The site on this DUF6894 domain-containing protein from Methylobacterium poses a problem of mixed chemistry. A few hydrophobic side chains from a strand and a helix lie among many acidic residues and the occasional basic one, so a binder has to cover nonpolar surface while accommodating the charges around it.

Target sequence: MPRYFFDVHDGGPEFDDTGTELAGPDESYAKARSLLPDIAREEIPRNGDHRTFTVLVKDENGQPVYSATLTYAGIRLQR

The binder is a nanobody (VHH) of 117 residues, starting as: EVQLVESGGGLVQPGRSLTLSCAASGSLFHVYEMGWYRQAPGKQRELVAAIVFRRTDYADSVKGRFTISRDNAKNSIYLQMNSLRPEDTALYYCARPQSYLSPDLYWGQGTQVTVSS

The two are predicted to dock like this:
């Protein structure tokens, strides 16, 4: 099965050096779409009002095949 | 399935240093919160240090003395333990959540640290 690498950026890069075997590119897009909200759910409660997470999916040759970004921006409206 | 293997424990004199290592198997190592826990005889297991992305957390009893770090290329986390005290004597475990939504952890077998004269 092809192998895909899911690098995560949260202020700096966190490289995926192991990769995940998936049936093809559509499965890698789906994996990225599920991974981002999971990361955000864990991290946003711990780290304030502004966070940006990007997943960059690369194939076995290092070629980017998908990129997704999730941004949380909270605004305090009371004094 | 994820396997965690700790190493680096031993018997040391107070004031000395040790470095613990934990190698993890499985995919997506780089995105999970990894932690070091310890359990002294007759006590409950307690969190010592945790790391995810660039965020680290420490128990108050080890702040300034212990440093957690992570190497994604080696699927490993480390615990640098400086200025060791007899109270640091415990079985040290590496842990990782089984999934993002699970309160359950995968555990290693543990590595013993004994600080004694």
């Amino acid at each position: 099965m092809p192998r895909y690498f899911f690098d995560v950026h949260d202020g700096g890069p966190e490289f995926d050096d192991t990769g995940t075997e998936l049936a093809g590119p559509d499965e890698s897009y789906a994996k990225a779409r599920s991974l981002l909200p999971d990361i955000a759910r864990e991290e946003i409660p711990r780290n304030g009002d502004h966070r940006t997470f990007t997943v960059l999916v690369k194939d076995e040759n290092g070629q980017p095949v998908y990129s997704a970004t999730l941004t949380y921006a909270g605004i305090r409206l009371q004094r | 399935e994820v396997q965690l293997v700790e190493s680096g424990g031993g018997l040391v004199q107070p004031g000395r240093s040790l470095t613990l290592s934990c190698a993890a198997s499985g995919s997506l190592f780089h995105v999970y919160e990894m932690g070091w826990y310890r359990q002294a005889p007759g006590k409950q297991r307690e969190l010592v240090a945790a790391i995810v992305f660039r965020r680290t957390d420490y128990a108050d009893s080890v702040k300034g003395r212990f440093t957690i770090s992570r190497d994604n290329a080696k699927n490993s986390i480390y615990l640098q333990m400086n200025s060791l005290r007899p109270e640091d004597t415990a079985l040290y475990y590496c842990a990782r959540p089984q999934s993002y939504l699970s309160p359950d952890l995968y555990w290693g077998q543990g590595t013993q640290v004994t600080v004694s004269s």

Numbering is sequential along each chain and follows no antibody scheme. All structures and effects here come from comparing computer predictions of the interface, and none is measured. Each design is built on the reference, the best design so far, and judged against it.

Y100L, in CDR3, is predicted to bind far better than the start. The tyrosine lies against L35, D38, I39 and E42 of the target helix, whereas leucine keeps only D38. A shorter reach does not itself explain the gain, though the smaller side chain may let the loop settle more comfortably. This design becomes the reference.

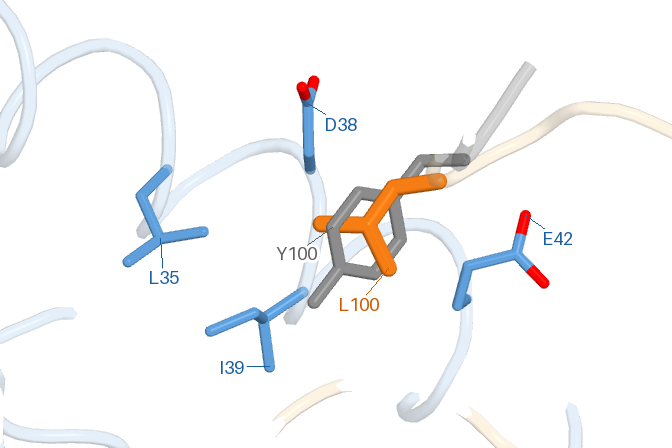
Y100L beside target L35, D38, I39 and E42, with the old side chain gray, the new one orange and target residues blue. Here and below, any dashes link polar atoms that lie close in one sampled model; a bond that most other predictions lack is treated as absent in the text.

With R55D, in CDR2, the modelled interface deteriorates sharply. The arginine forms a salt bridge with target E43 and rests against target R46 despite their like charge. Aspartate would face E43 with a negative charge, which may be why the nanobody can no longer be placed reliably.

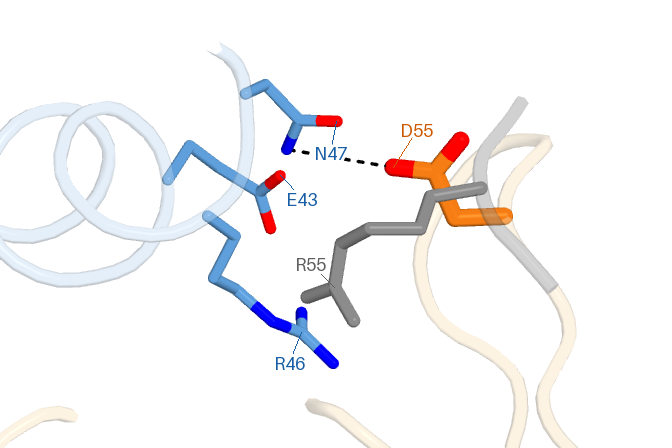
R55D with target E43, R46 and N47.

F53H, also in CDR2, is predicted to be very harmful. Phenylalanine sits among target V8, E14, I39 and E43, spanning strand and helix, and the histidine variant has no dependable binding mode. The smaller, more polar ring probably covers the hydrophobic V8 and I39 poorly.

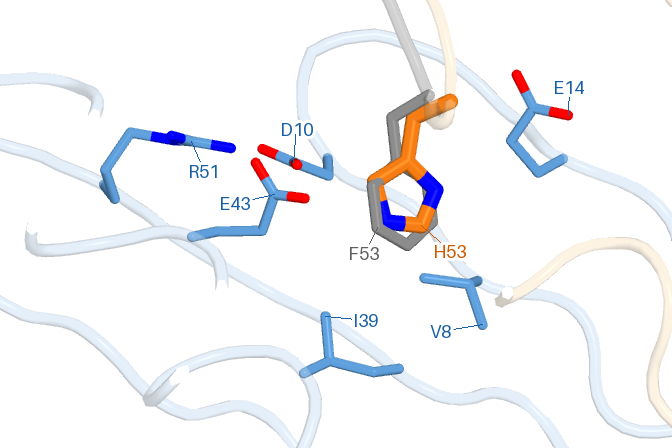
F53H among target V8, D10, E14, I39, E43 and R51.

The design H30F+F53R+L101T is predicted to bind far worse. In the reference, H30 of CDR1 hydrogen-bonds to the backbone of target F6 and touches target V8, E14, F15 and D16. L101 of CDR3 meets target D38, R41 and E42, with a backbone hydrogen bond to E42. With both replaced along with the F53 ring, no trustworthy complex emerges, and the loss cannot be assigned to one replacement.

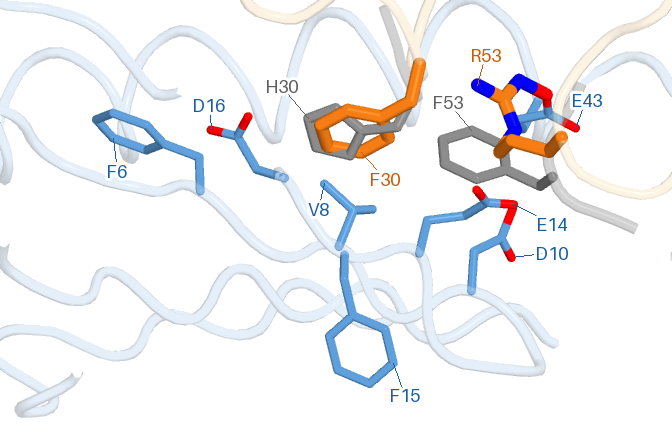
H30F and F53R near target F6, V8, D10, E14, F15, D16 and E43.

R55Q is predicted to be harmless, leaving the design about level with the reference. Glutamine gives up the salt bridge and only grazes target E43, R46, N47 and R51. Meanwhile binder V52 comes against target E43, and binder R54 forms a salt bridge with target E14, which may compensate. Position 55 thus seems to tolerate a neutral side chain much better than an acidic one. The reference keeps arginine.

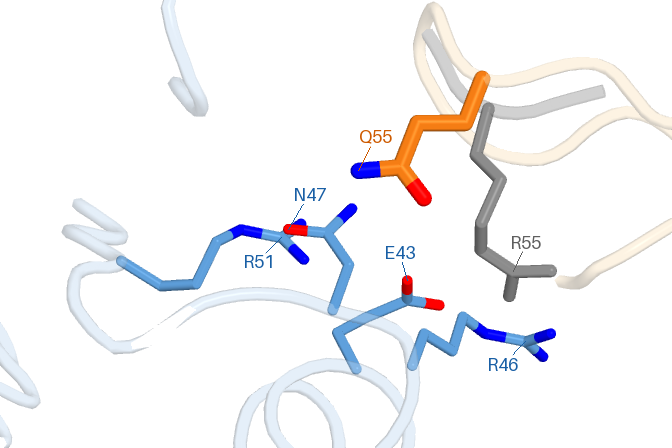
R55Q with target E43, R46, N47 and R51.

With H30F alone, the modelled interface deteriorates. Phenylalanine still touches target V8, E14 and D16, but it loses target F15 and cannot hydrogen-bond to the F6 backbone. Binder L28 gains contact with target D16, yet two framework hydrogen bonds disappear, from the A73 backbone to target D17 and from N75 to target T18. Histidine's polar link may help align this edge of the interface, and it is retained.

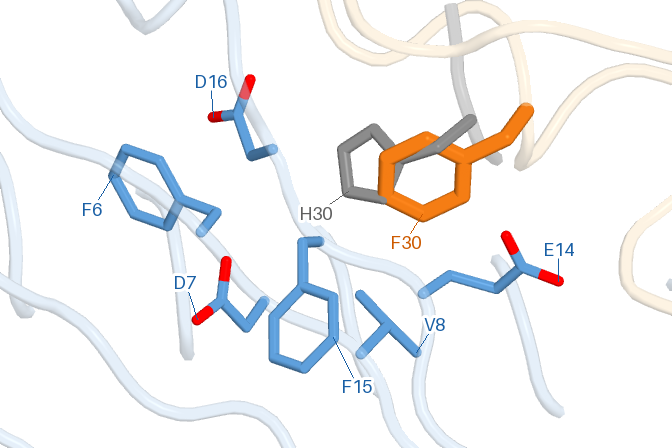
H30F beside target F6, D7, V8, E14, F15 and D16.

H30L+E33W+F53H is predicted to bind much worse. It removes the hydrogen-bonding ring of binder H30, the salt bridge from E33 of CDR1 to target R46, and the phenyl ring at 53. The variant's position on the target is uncertain. Since F53H alone does comparable damage, little can be learned about the other two replacements.

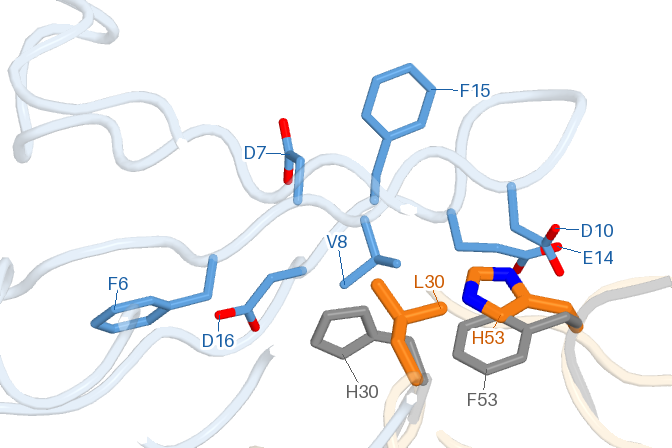
H30L and F53H laid onto the reference pose, near target F6, V8, E14, F15 and D16.

L28N+H30I+F53H makes the modelled interface deteriorate severely. L28 of CDR1 normally lies on target F6 and L35, a nonpolar surface that asparagine should suit poorly, and isoleucine cannot supply the hydrogen bond of H30. No reliable placement is available to confirm either idea, and F53H could again account for the result.

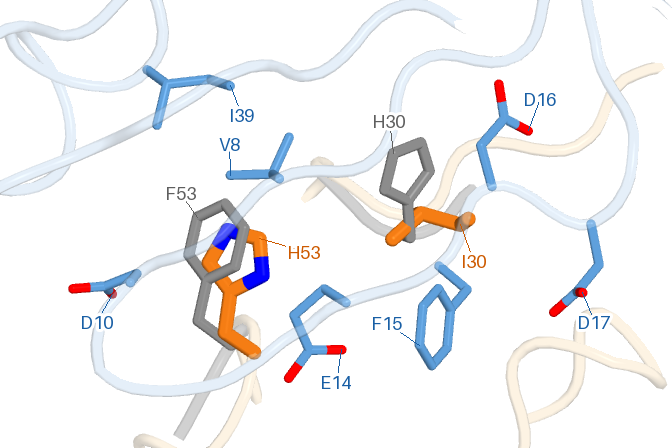
F53H and H30I laid onto the reference pose, near target V8, E14, F15, D16 and I39.

V31L, in CDR1, is predicted to be strongly harmful. Valine touches target I39, whereas the leucine variant finds no convincing way to dock. Both side chains are hydrophobic, so the likely issue is shape: leucine is longer and branches farther from the backbone.

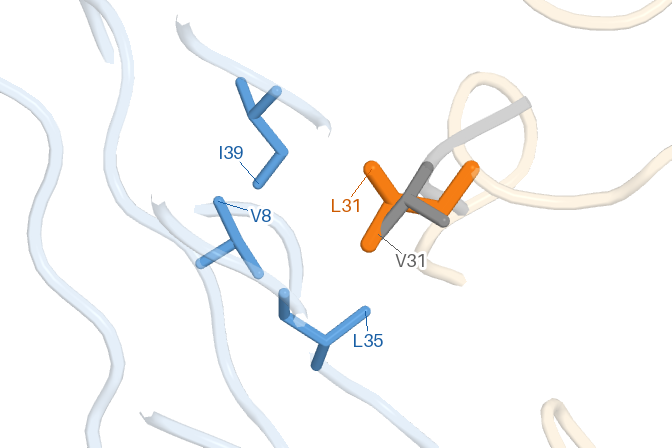
V31L with target V8, L35 and I39.

For H30K+F53H+R54E, predicted binding is far worse. R54 of CDR2 rests on target G12 in the reference, and glutamate would bring negative charge toward an already acidic loop. The new contacts cannot be read with confidence, however, and this effect cannot be separated from the replacement of H30 and F53.

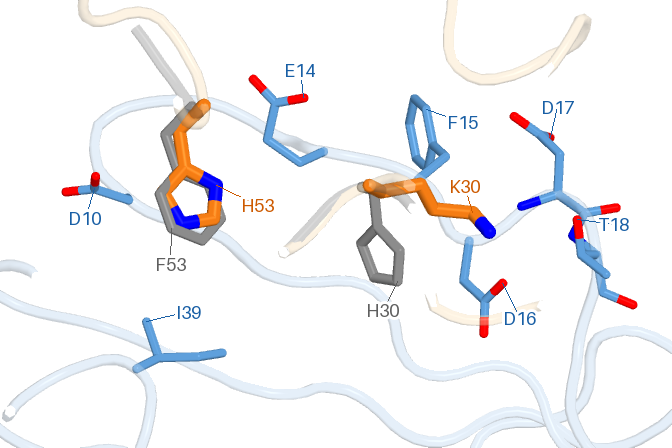
H30K and F53H laid onto the reference pose, near target D10, E14, F15, D16 and I39.

V31S is predicted to bind far worse than the reference. Serine offers little nonpolar surface for valine's partner, target I39, and no well-defined complex results. Together with V31L, this suggests that the position needs both hydrophobicity and a compact shape.

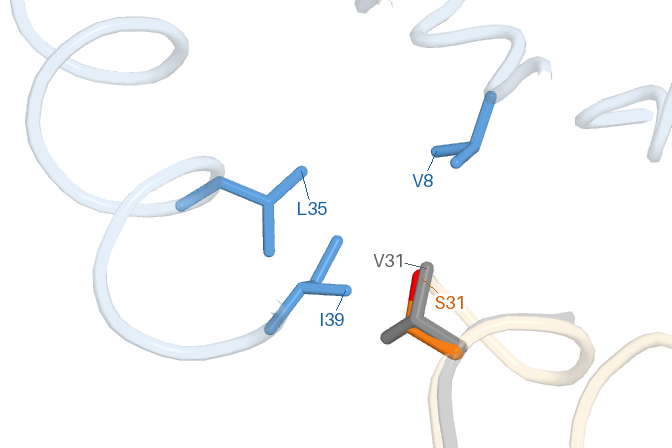
V31S laid onto the reference pose, with target V8, L35 and I39.

With E33R+T56I+L101V, the modelled interface improves. Binder position 33 trades its salt bridge with target R46 for a like charge near it, and position 56 in CDR2 has no steady contact before or after. V101 keeps target D38 but lets go of R41 and E42. These contacts do not explain the gain, and no single replacement can be credited. All three pass into the new reference.

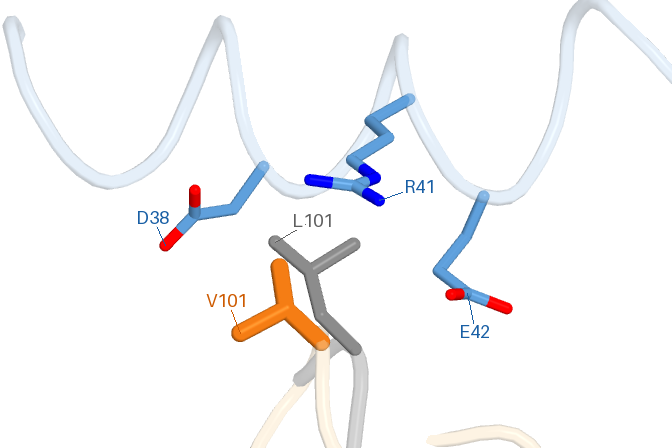
L101V beside target D38, R41 and E42.

L28D is predicted to be severely harmful. Leucine covers target F6 and L35, and with aspartate the nanobody has no clear placement. Burying a carboxylate against these hydrophobic residues, on a generally acidic surface, is probably costly.

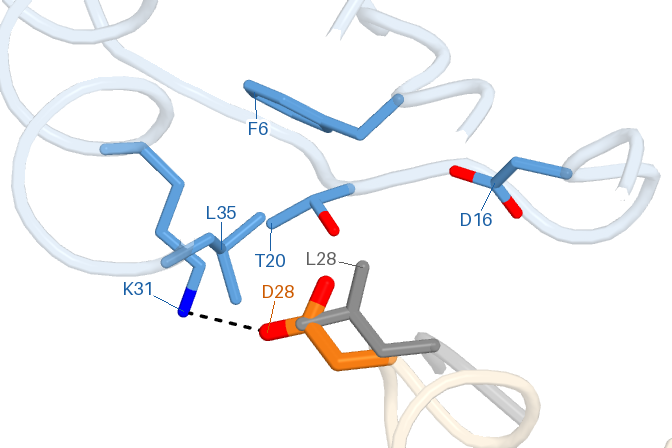
L28D among target F6, D16, T20, K31 and L35.

S27E, in CDR1, is predicted to be helpful. Serine only brushes target T18, G19 and T20, while the longer glutamate settles against T20. Binder R33 also no longer sits close to the like charge of target R46. No new salt bridge appears, so the benefit may come from added reach or from that eased repulsion. The replacement joins the reference.

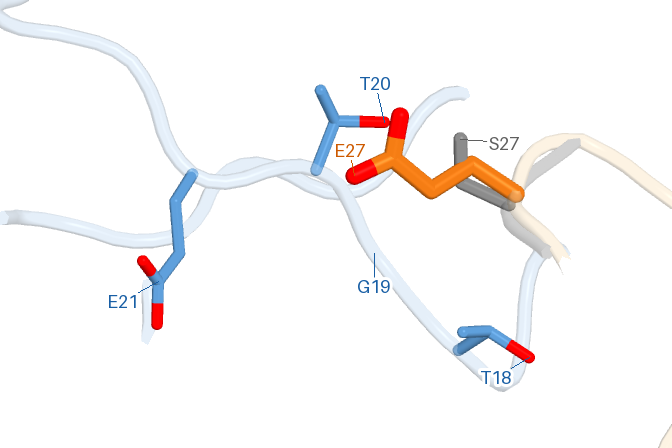
S27E with target T18, G19, T20 and E21.

F53Y is predicted to bind worse. Tyrosine keeps the same target partners, V8, E14, I39 and E43, and binder A73 gains packing against target D17. However, binder V31 loses target I39, and binder R33 is again near target R46. Accommodating the hydroxyl may shift the neighbouring CDR1, and the reference stays as it is.

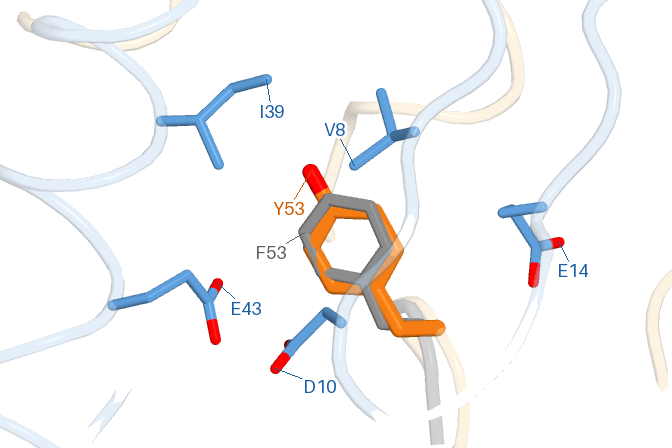
F53Y among target V8, D10, E14, I39 and E43.

With F53R alone, the modelled interface deteriorates. Arginine forms salt bridges with target D10 and E43 and still touches E14, but leaves V8 and I39. Binder V31 moves from target I39 to L35, and binder R33 approaches target R46. The new charge pairs apparently do not repay the lost hydrophobic contact, so phenylalanine stays.

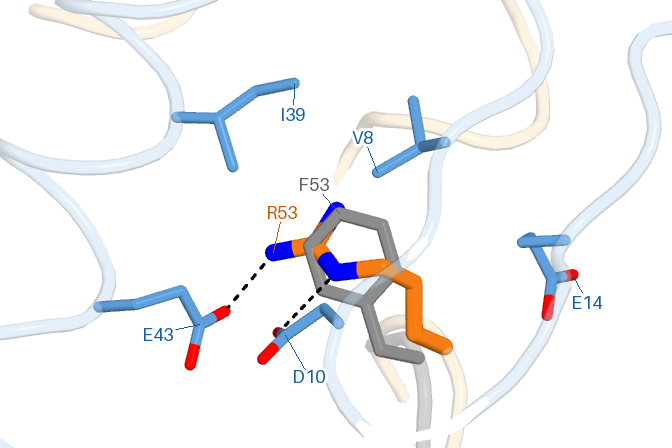
F53R among target V8, D10, E14, I39 and E43.

The best design overall carries S27E+E33R+T56I+Y100L+L101V and is predicted to bind far better than the start, with a confidently modelled interface.

Its sequence is: EVQLVESGGGLVQPGRSLTLSCAASGELFHVYRMGWYRQAPGKQRELVAAIVFRRIDYADSVKGRFTISRDNAKNSIYLQMNSLRPEDTALYYCARPQSLVSPDLYWGQGTQVTVSS

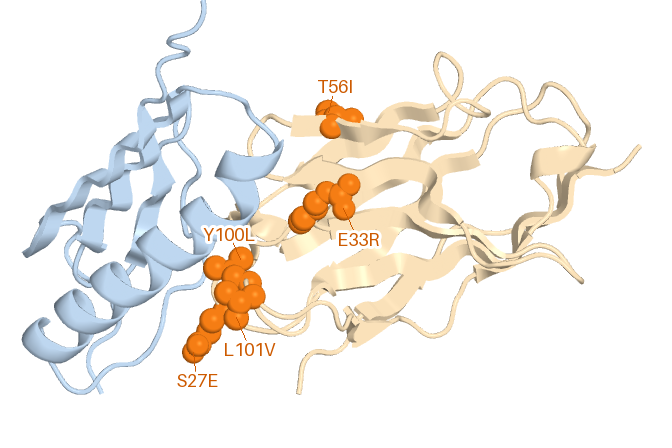
The whole final complex, with the target pale blue, the binder pale orange and side chains that differ from the start as orange spheres.

Against this target, the predictions favor a closely fitted hydrophobic centre: binder L28 on target F6 and L35, a compact V31 on target I39, and F53 bridging target V8 and I39. Beside it, they favor a histidine at 30 that hydrogen-bonds to the target strand. Framework R70, N72, A73 and N75 add modelled polar links to target E14, D17 and T18, although no replacement tests them.

At the edges, the predictions prefer leucine to tyrosine at binder position 100 and glutamate to serine at 27, and accept either arginine or glutamine at 55. R33, I56 and V101 are supported only as a set. They argue against aspartate at 28 or 55, phenylalanine at 30, a longer or polar side chain at 31, and more polar substitutes for F53, even one that pairs with the target's acidic residues.